The target is an acylphosphatase-like domain-containing protein from Anaerolineae.

Target sequence: MSEAWTYEIEVQGRIGERWAHWFDDMLVTARGEAQSARTTLTGTVADQAALLGLLQKLYTLGLPLLLVRRK

Starting nanobody, numbered sequentially along its chain: QVQLQESGGGLVQAGGSLRLSCATSTHISSFKSVAWFRQAPGKEREFVAVLFLRGGLTDYANSVKNRFTISRDNAKNTVYLQMNSLKPEDTAVYYCAAGSSFAITDDADDYDNWGQGTQVTVSS

The two are predicted to dock like this:
């Protein structure tokens, strides 16, 4: 059985609401505009494999990763 | 200045197929995404499909899912929209748009490079 943790992940840019479902149960919150825009994904991630999958998805969308924090 | 040019529109009977093309003046990989929007008379421009170029991920509006396919040919700097099983409600001007910013949206205002559009008319 895997140990789940709550993560906060921040990327540069805006992720529109239509694509929030790509990130499963993560709460997706965008703030700011243009070059200062950032998007925070917060939620429980089941294990490290799920975390890597989420980060890979963000990478394939071309969004620079700014922060990964386990809460 | 980046130029986008749509082609392939026309008149087609319901149930038919068309393939739209969006040719770019620069290497297609200089964009983060290429999307198709459409606008029917008296309506606002609506999202149709998007291709995210780094990973090849795609997404579609529910109204066209399983009927339309977005794809690309890097050698030709061209993105395609294959439209199958066309319905009269697909009648619209189709626009391609390219995003170079860090924005992943279906909001037309987040795209800064647009073509002039190509008309698709589906008769019953």
């Amino acid at each position: 059985m895997s140990e789940a943790w709550t993560y906060e992940i921040e990327v540069q840019g805006r992720i529109g609401e239509r694509w929030a479902h790509w990130f499963d149960d993560m709460l997706v919150t965008a703030r700011g505009e243009a070059q200062s825009a950032r998007t925070t994904l917060t939620g429980t991630v089941a294990d490290q494999a799920a975390l890597l999958g989420l980060l890979q998805k963000l990478y394939t969308l071309g969004l620079p990763l700014l922060l990964v924090r386990r809460k | 200045q980046v130029q986008l040019q749509e082609s392939g529109g026309g008149l087609v009977q319901a149930g038919g197929s068309l393939r739209l093309s969006c040719a770019t003046s620069t290497h297609i990989s200089s964009f983060k995404s290429v999307a198709w929007f459409r606008q029917a008379p008296g309506k606002e421009r609506e999202f149709v499909a998007v291709l995210f170029l780094r990973g090849g991920l795609t997404d579609y509006a529910n109204s066209v899912k399983n009927r339309f396919t977005i794809s690309r040919d890097n050698a030709k700097n061209t993105v395609y929209l294959q439209m199958n099983s066309l319905k009269p409600e697909d009648t619209a001007v189709y626009y391609c748009a390219a995003g170079s910013s860090f924005a992943i949206t279906d909001d037309a205002d987040d795209y800064d490079n647009w073509g002039q559009g190509t008309q698709v008319t589906v008769s019953s």

Every structure and every effect on binding described here is a computational prediction, not a measurement.

## Mutant 1: neighbors in CDR3

F102Y and A103Y change the nanobody's CDR3 loop. Phe102 rests on the target's Gln12 and Pro64 and pairs its backbone with Arg14, which Ala103 only grazes.

The mutant is predicted to bind more tightly and becomes the parent sequence, the base for further substitutions. Tyr102 adds contact with target Leu63, while Tyr103 lies against target Arg14 and Ala34 and hydrogen-bonds to Glu33 and the Ala34 backbone. Tyrosine's greater reach probably helps, though either substitution could be responsible.

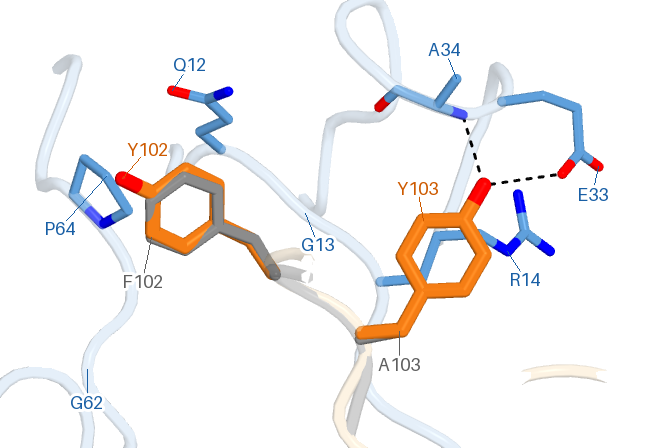
F102Y and A103Y, with old side chains gray, new ones orange, and target residues including Arg14, Glu33 and Pro64 blue. Only one of the repeated predictions is pictured each time, with dashes for its possible hydrogen bonds; the text follows the consensus of the predictions, so the two can differ.

## Mutant 2: smaller side chains

V50S, F52A and Y103N come together. Val50 brushes target Trp19, Phe52 contacts Trp19, Trp22 and Leu61, and Tyr103 holds the target's Arg14, Glu33 and Ala34.

Binding is predicted to weaken sharply, and no reliable complex emerges. Removing aromatic surface from both loops is a plausible cause.

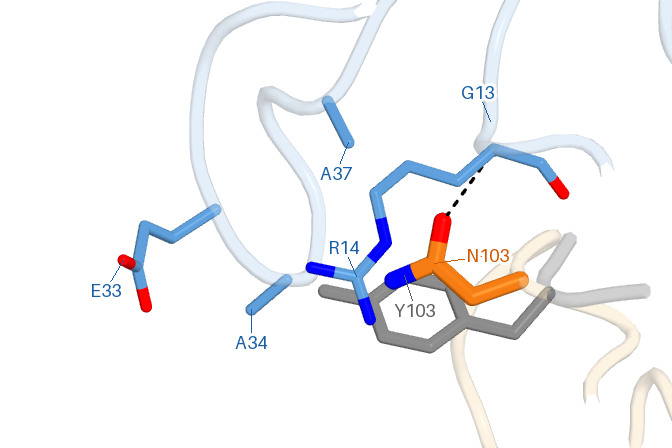
Y103N beside target Arg14, Glu33 and Ala34.

## Mutant 3: hydrophobic residues and an acid

R54I, G55L and T58M in CDR2 accompany Y103E. Arg54 leans on target Tyr59 and Gly62, Gly55 and Thr58 skim target Thr60 and Trp22 respectively, and Tyr103 hydrogen-bonds to target Glu33.

The set is computed to be strongly unfavorable, leaving the nanobody's placement uncertain. Glu103 may be repelled by the target's Glu33.

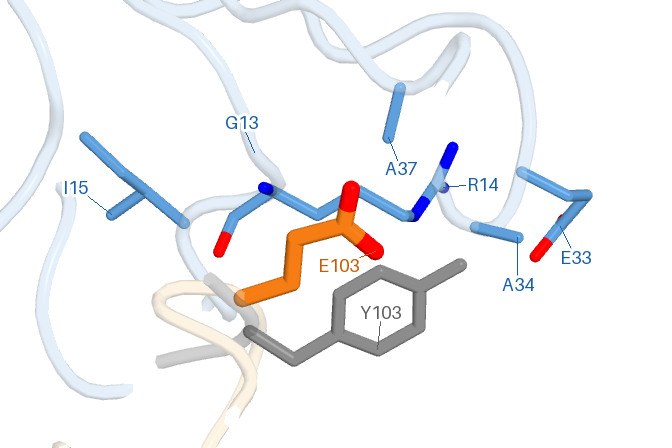
Y103E laid onto the parent's pose, near target Arg14, Glu33 and Ala34.

## Mutant 4: positions 59 and 105

D59Y replaces an aspartate that hydrogen-bonds to target Trp19 and touches Trp22. T105L replaces a threonine that hardly reaches Trp19.

This mutant is predicted to bind far more weakly. Its contacts are unreliable, but losing the hydrogen bond or crowding the tryptophans could explain the drop.

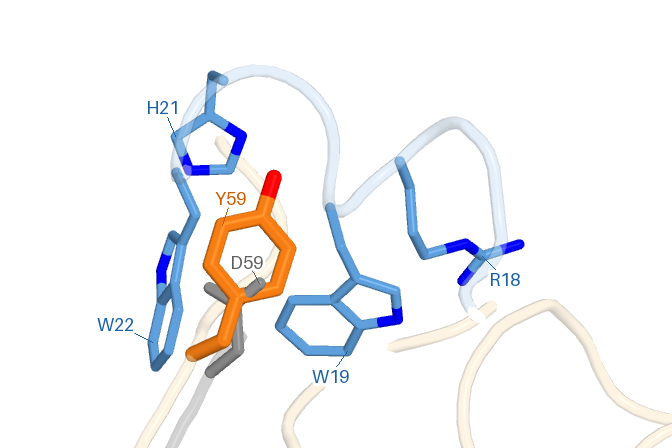
D59Y with target Arg18, Trp19 and Trp22.

## Mutant 5: glycine and glutamate

Y102G removes the ring lying on target Gln12, Leu63 and Pro64, while D110E lengthens a residue with no lasting target contact in the parent sequence.

The pair is predicted to weaken binding greatly, with no clear binding geometry. Glycine likely sacrifices packing and loosens the backbone that pairs with target Arg14.

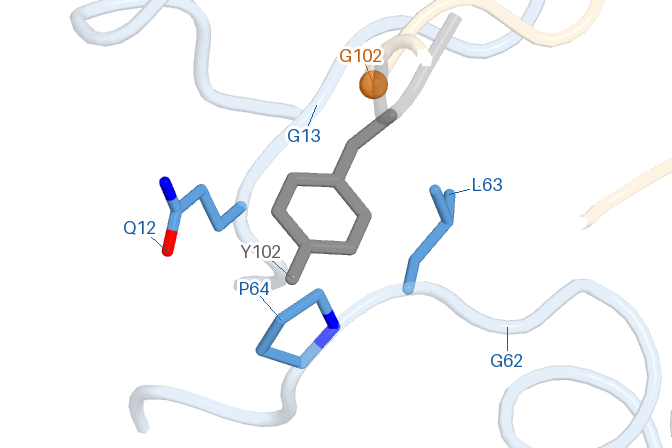
Y102G with target Gln12, Leu63 and Pro64.

## Mutant 6: redistributing rings

R54Y, L57Y and T105F add rings, and Y103N removes one. On the target, Arg54 touches Tyr59 and Gly62, Leu57 touches Trp22 and Leu61, Thr105 grazes Trp19, and Tyr103 reaches Arg14, Glu33 and Ala34.

The result is computed to be highly unfavorable, and the complex is poorly defined. Rings added elsewhere apparently cannot replace Tyr103, or may themselves crowd the interface.

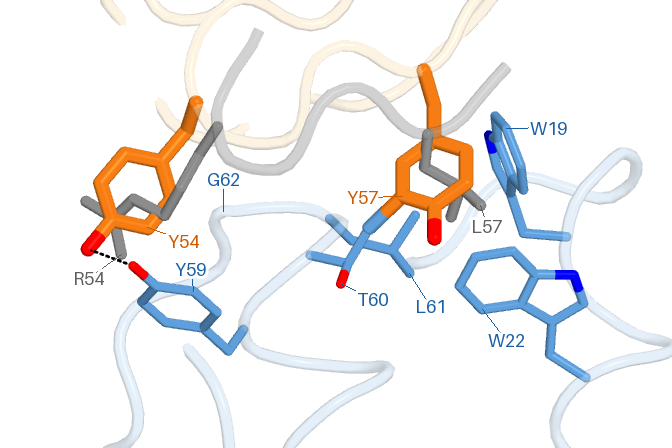
R54Y and L57Y near target Trp22, Tyr59 and Leu61.

## Mutant 7: leucines and a proline

Here D59N joins Y102L, I104L and T105P. Ile104 sits among target Trp19, Leu61 and Leu63, its backbone hydrogen-bonded to those of Arg14 and Gly16. Tyr102 covers target Pro64, and Asp59 and Thr105 border Trp19.

Much weaker binding is predicted, without a trustworthy structure. Proline might distort the paired backbone, and losing the ring at 102 may add to the cost.

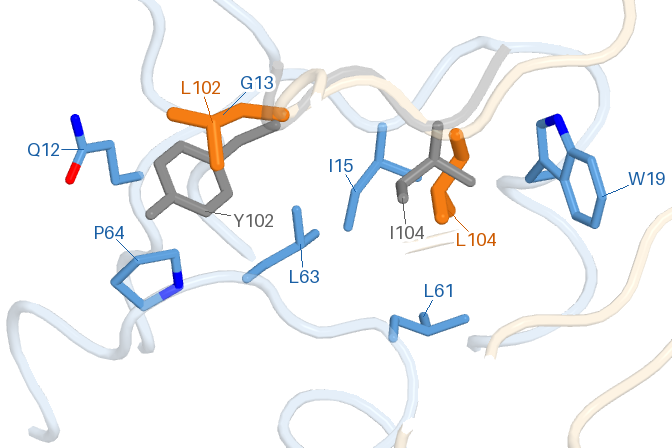
I104L and Y102L among target Trp19, Leu61, Leu63 and Pro64.

## Mutant 8: moving an aspartate

D59V removes the group that hydrogen-bonds to target Trp19, and Y102D replaces the ring on target Gln12, Leu63 and Pro64.

Together they are predicted to weaken binding severely. No dependable contacts emerge, but a charge probably suits the nonpolar leucine and proline poorly.

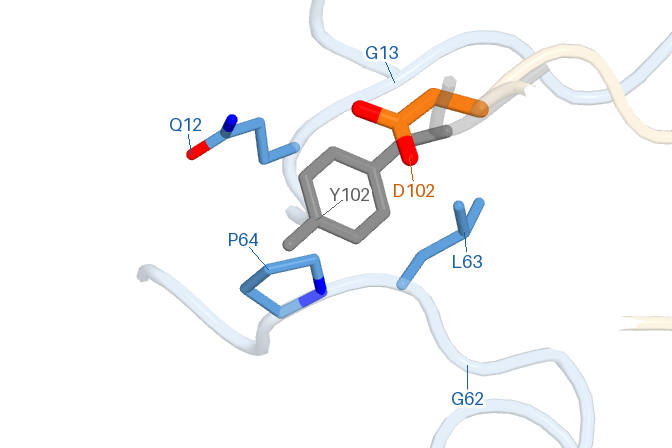
Y102D beside target Gln12, Leu63 and Pro64.

## Mutant 9: leucines and an asparagine

The substitutions are R54N, S101L and I104L. Arg54 lies against target Tyr59 and Gly62, Ser101 has no consistent partner, and Ile104 meets target Trp19, Leu61 and Leu63.

The combination is predicted to strengthen binding and becomes the parent sequence. Asn54 hydrogen-bonds to the target's Gly62 backbone, Leu101 reaches target Ala34 and Gln35, and Leu104 adds target Ile15. Val50 and Tyr103 also settle against target Trp19 and Ala37, respectively. This broader coverage seems to outweigh several lost contacts, including Tyr103's bond to target Glu33.

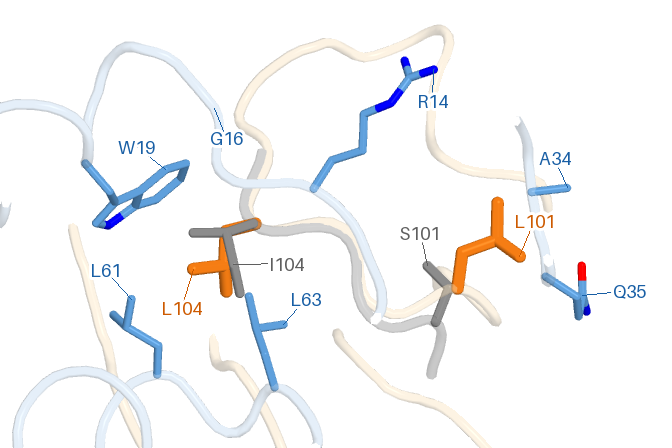
I104L and S101L with target Trp19, Ala34, Gln35 and Leu63.

## Mutant 10: methionine and valine

L104M changes the leucine nestled among target Ile15, Trp19, Leu61 and Leu63. T105V changes its neighbor at the edge of Trp19.

Both look conservative, yet the mutant is predicted to bind much more weakly and cannot be placed reliably. Flexible methionine may fit less snugly, or the threonine hydroxyl may support the loop.

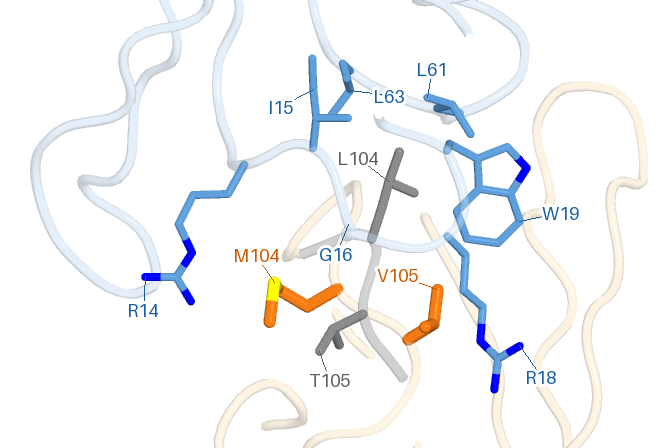
L104M and T105V near target Ile15, Trp19 and Leu61.

## Mutant 11: positions 101 and 104

L101N alters the contact with target Ala34 and Gln35, and L104W enlarges the residue in the target's hydrophobic patch around Ile15 and Trp19.

The pair is computed to be strongly unfavorable. Asn101 gains a hydrogen bond to target Gln35, and Trp104 gains one to the target's Leu61 backbone but loses Ile15. New hydrogen bonds apparently do not make up for poorer nonpolar fit.

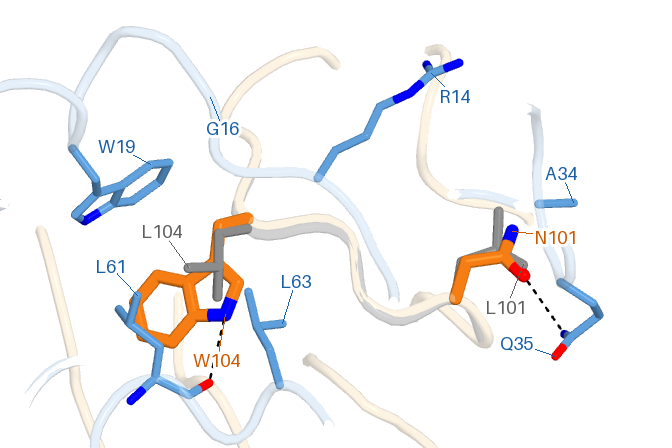
L104W and L101N with target Trp19, Gln35 and Leu61.

## Mutant 12: positions 52 and 102

F52Y adds a hydroxyl to the ring on target Trp19, while Y102N removes the ring on target Gln12, Leu63 and Pro64.

Predicted binding is far weaker. Tyr52 keeps Trp19 and adds target Leu61, but Asn102 retains only its backbone bond to target Arg14. Leu101 and Leu104 also lose target Gln35 and Leu63, suggesting a looser CDR3 despite new CDR2 contacts.

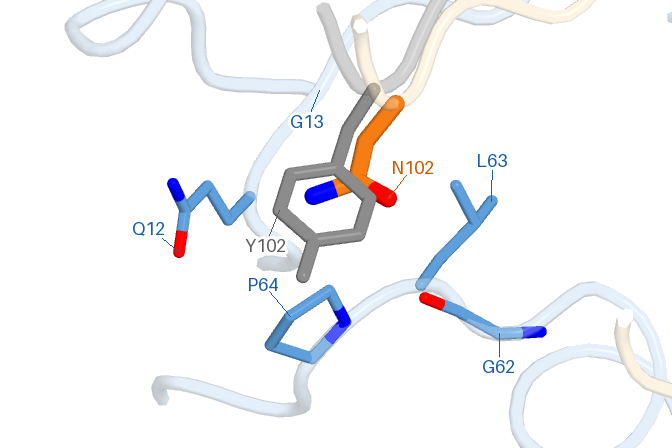
Y102N against target Gln12, Leu63 and Pro64.

## Mutant 13: shifting phenylalanines

This mutant carries F52L, L57K, Y103F and L104F. Phe52 and Leu57 touch target Trp19 and Trp22, Tyr103 bonds to the target's Ala34 backbone, and Leu104 occupies the hydrophobic patch.

It is predicted to bind far more weakly. Leu52 trades target Trp19 for Leu61, Lys57 stays on target Trp22, Phe103 loses target Ala34, and Phe104 loses target Ile15 and Leu63. These losses likely outweigh gains such as Asp110's salt bridge to target Arg14.

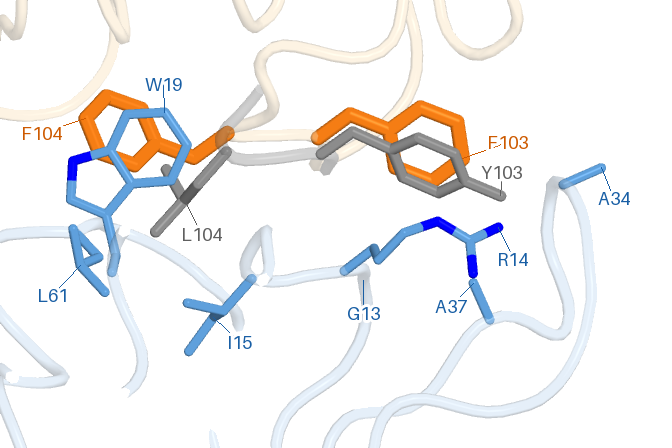
L104F and Y103F with target Arg14, Ile15, Trp19 and Ala34.

## Mutant 14: isomers and hydroxyls

L53I, L57S, Y102F and L104I span both loops. Leu53 has no persistent target contact, Leu57 rests on target Trp22, Tyr102 covers target Gln12, Leu63 and Pro64, and Leu104 fills the hydrophobic patch.

The set is computed to be favorable and becomes the parent sequence. Ser57 meets target Thr60 with a backbone-to-backbone hydrogen bond, Ile104 adds packing against target Arg14, and Phe52 regains target Leu61. Phe102 keeps the tyrosine's contacts, and Ile53 still has no steady partner. A smaller residue at 57 may let CDR2 settle closer, though no substitution is isolated.

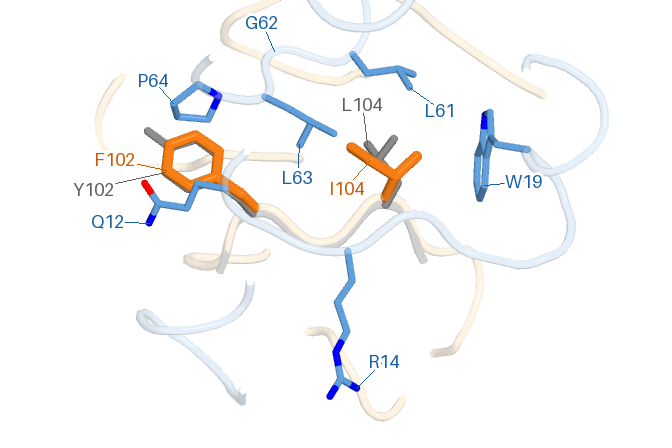
L104I and Y102F among target Arg14, Trp19, Leu63 and Pro64.

## Mutant 15: arginine and branched residues

G56R, D59I and I104V replace a glycine skimming target Thr60, the aspartate bonded to target Trp19, and the isoleucine in the hydrophobic patch.

They are predicted to weaken binding. Arg56 gains little, Ile59 touches target Trp19 and Trp22 without the hydrogen bond, and Val104 keeps its backbone bonds but loses packing against target Arg14. Val50 and Phe52 both leave Trp19, so a poorer grip on that ring may be responsible.

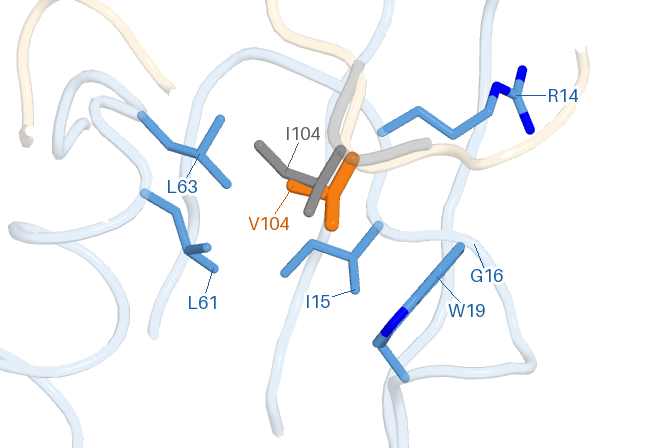
I104V with target Arg14, Ile15, Trp19 and Leu63.

## Mutant 16: positions 55, 102 and 104

G55A, F102L and I104E are combined. Gly55 lightly brushes target Tyr59, Thr60 and Gly62, while Phe102 and Ile104 share the nonpolar surface around target Leu63.

The outcome is computed to be very unfavorable, with no convincing arrangement of the proteins. Burying glutamate in the hydrophobic patch would probably be costly, as would losing the ring at 102.

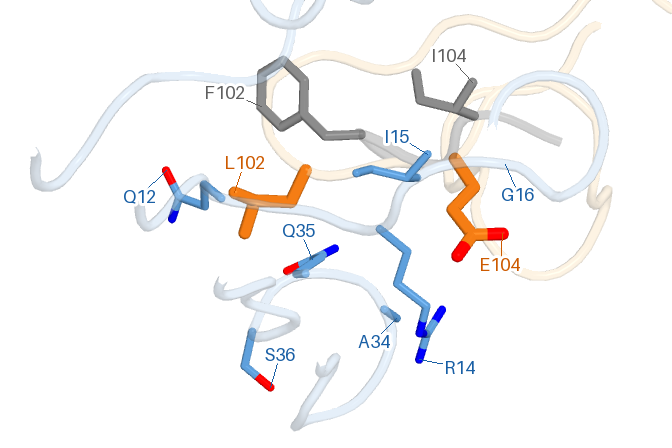
I104E and F102L with target Gln12, Arg14, Ile15 and Gln35.

## Mutant 17: branching in both loops

F52L, G55T, I104V and D106I all introduce branched side chains. Phe52 and Ile104 contact target Trp19 and Leu61, Gly55 sits near target Thr60, and Asp106 forms a salt bridge with target Arg18.

The mutant is predicted to bind much more weakly, and its position is uncertain. The missing salt bridge and reduced bulk around Trp19 are both plausible causes.

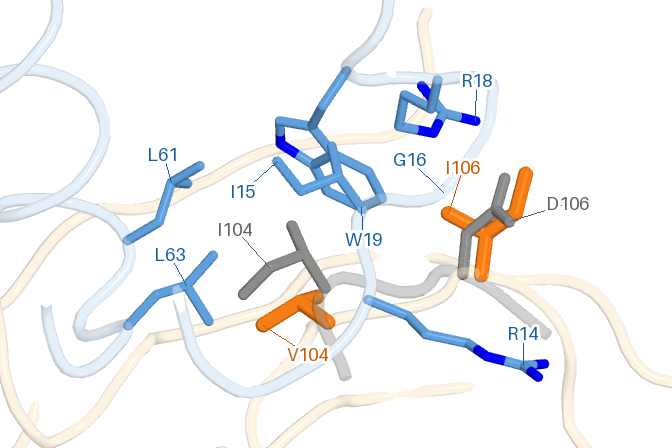
I104V and D106I laid onto the parent's pose, near target Arg18, Trp19 and Leu61.

## Mutant 18: consecutive CDR3 residues

F102T, Y103T and I104W rewrite the stretch that runs along target Arg14 and reaches Pro64, Ala34 and Trp19.

This is predicted to weaken binding drastically, leaving no credible interface. The threonines probably cover too little surface, while tryptophan may be too bulky at 104.

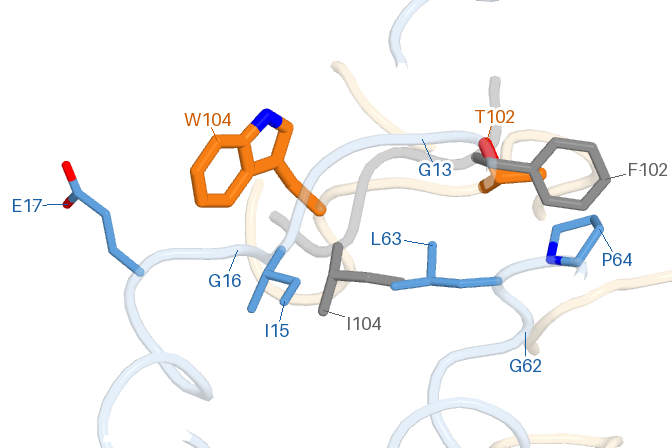
I104W and F102T near target Ile15, Leu63 and Pro64.

## Mutant 19: tyrosines for aspartates

S57N accompanies D59Y and D106Y. Ser57 pairs with the target's Thr60 backbone, Asp59 bonds to target Trp19, and Asp106 balances the charge of target Arg18.

Far weaker binding is predicted. The structure is too uncertain to interpret, but losing both aspartates' polar interactions is a likely reason.

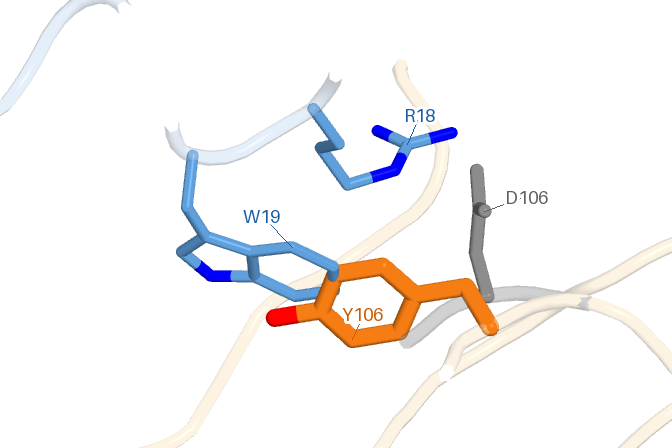
D106Y laid onto the parent's pose, beside target Arg18 and Trp19.

## What this target wants from a binder

The best design is mutant 14, which is predicted to bind far more tightly than the starting nanobody, with a confidently modelled interface. It carries L53I, R54N, L57S, S101L and A103Y, while positions 102 and 104 have returned to their original residues.

Final sequence: QVQLQESGGGLVQAGGSLRLSCATSTHISSFKSVAWFRQAPGKEREFVAVLFINGGSTDYANSVKNRFTISRDNAKNTVYLQMNSLKPEDTAVYYCAAGSLFYITDDADDYDNWGQGTQVTVSS

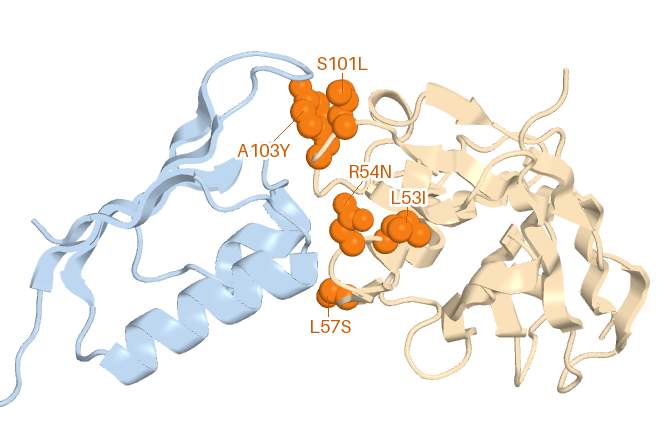
The final complex, with the target pale blue, the binder pale orange, and side chains that differ from the start as orange spheres.

The predictions favor a CDR3 whose backbone pairs with target Arg14 and Gly16. Along it, they prefer isoleucine or leucine at 104 for the target's Ile15, Trp19, Leu61 and Leu63, and phenylalanine or tyrosine at 102 over target Pro64. Leu101 and Tyr103 extend the interface to the target's Ala34 loop, and Asp106 complements target Arg18.

In CDR2, the favored arrangement has Val50 and Phe52 against target Trp19, Asp59 hydrogen-bonded to that ring, and a small serine at 57 beside target Thr60. Framework residues Phe47 and Tyr60 also engage target Arg18, though neither is varied.

The predictions disfavor combinations that remove the rings at 52, 102 or 103, put an aromatic or charged residue at 104, or replace Gly55, Asp59, Thr105 or Asp106. Because every mutant carries several substitutions, these preferences are inferred from recurring patterns, and the contribution of each position remains uncertain.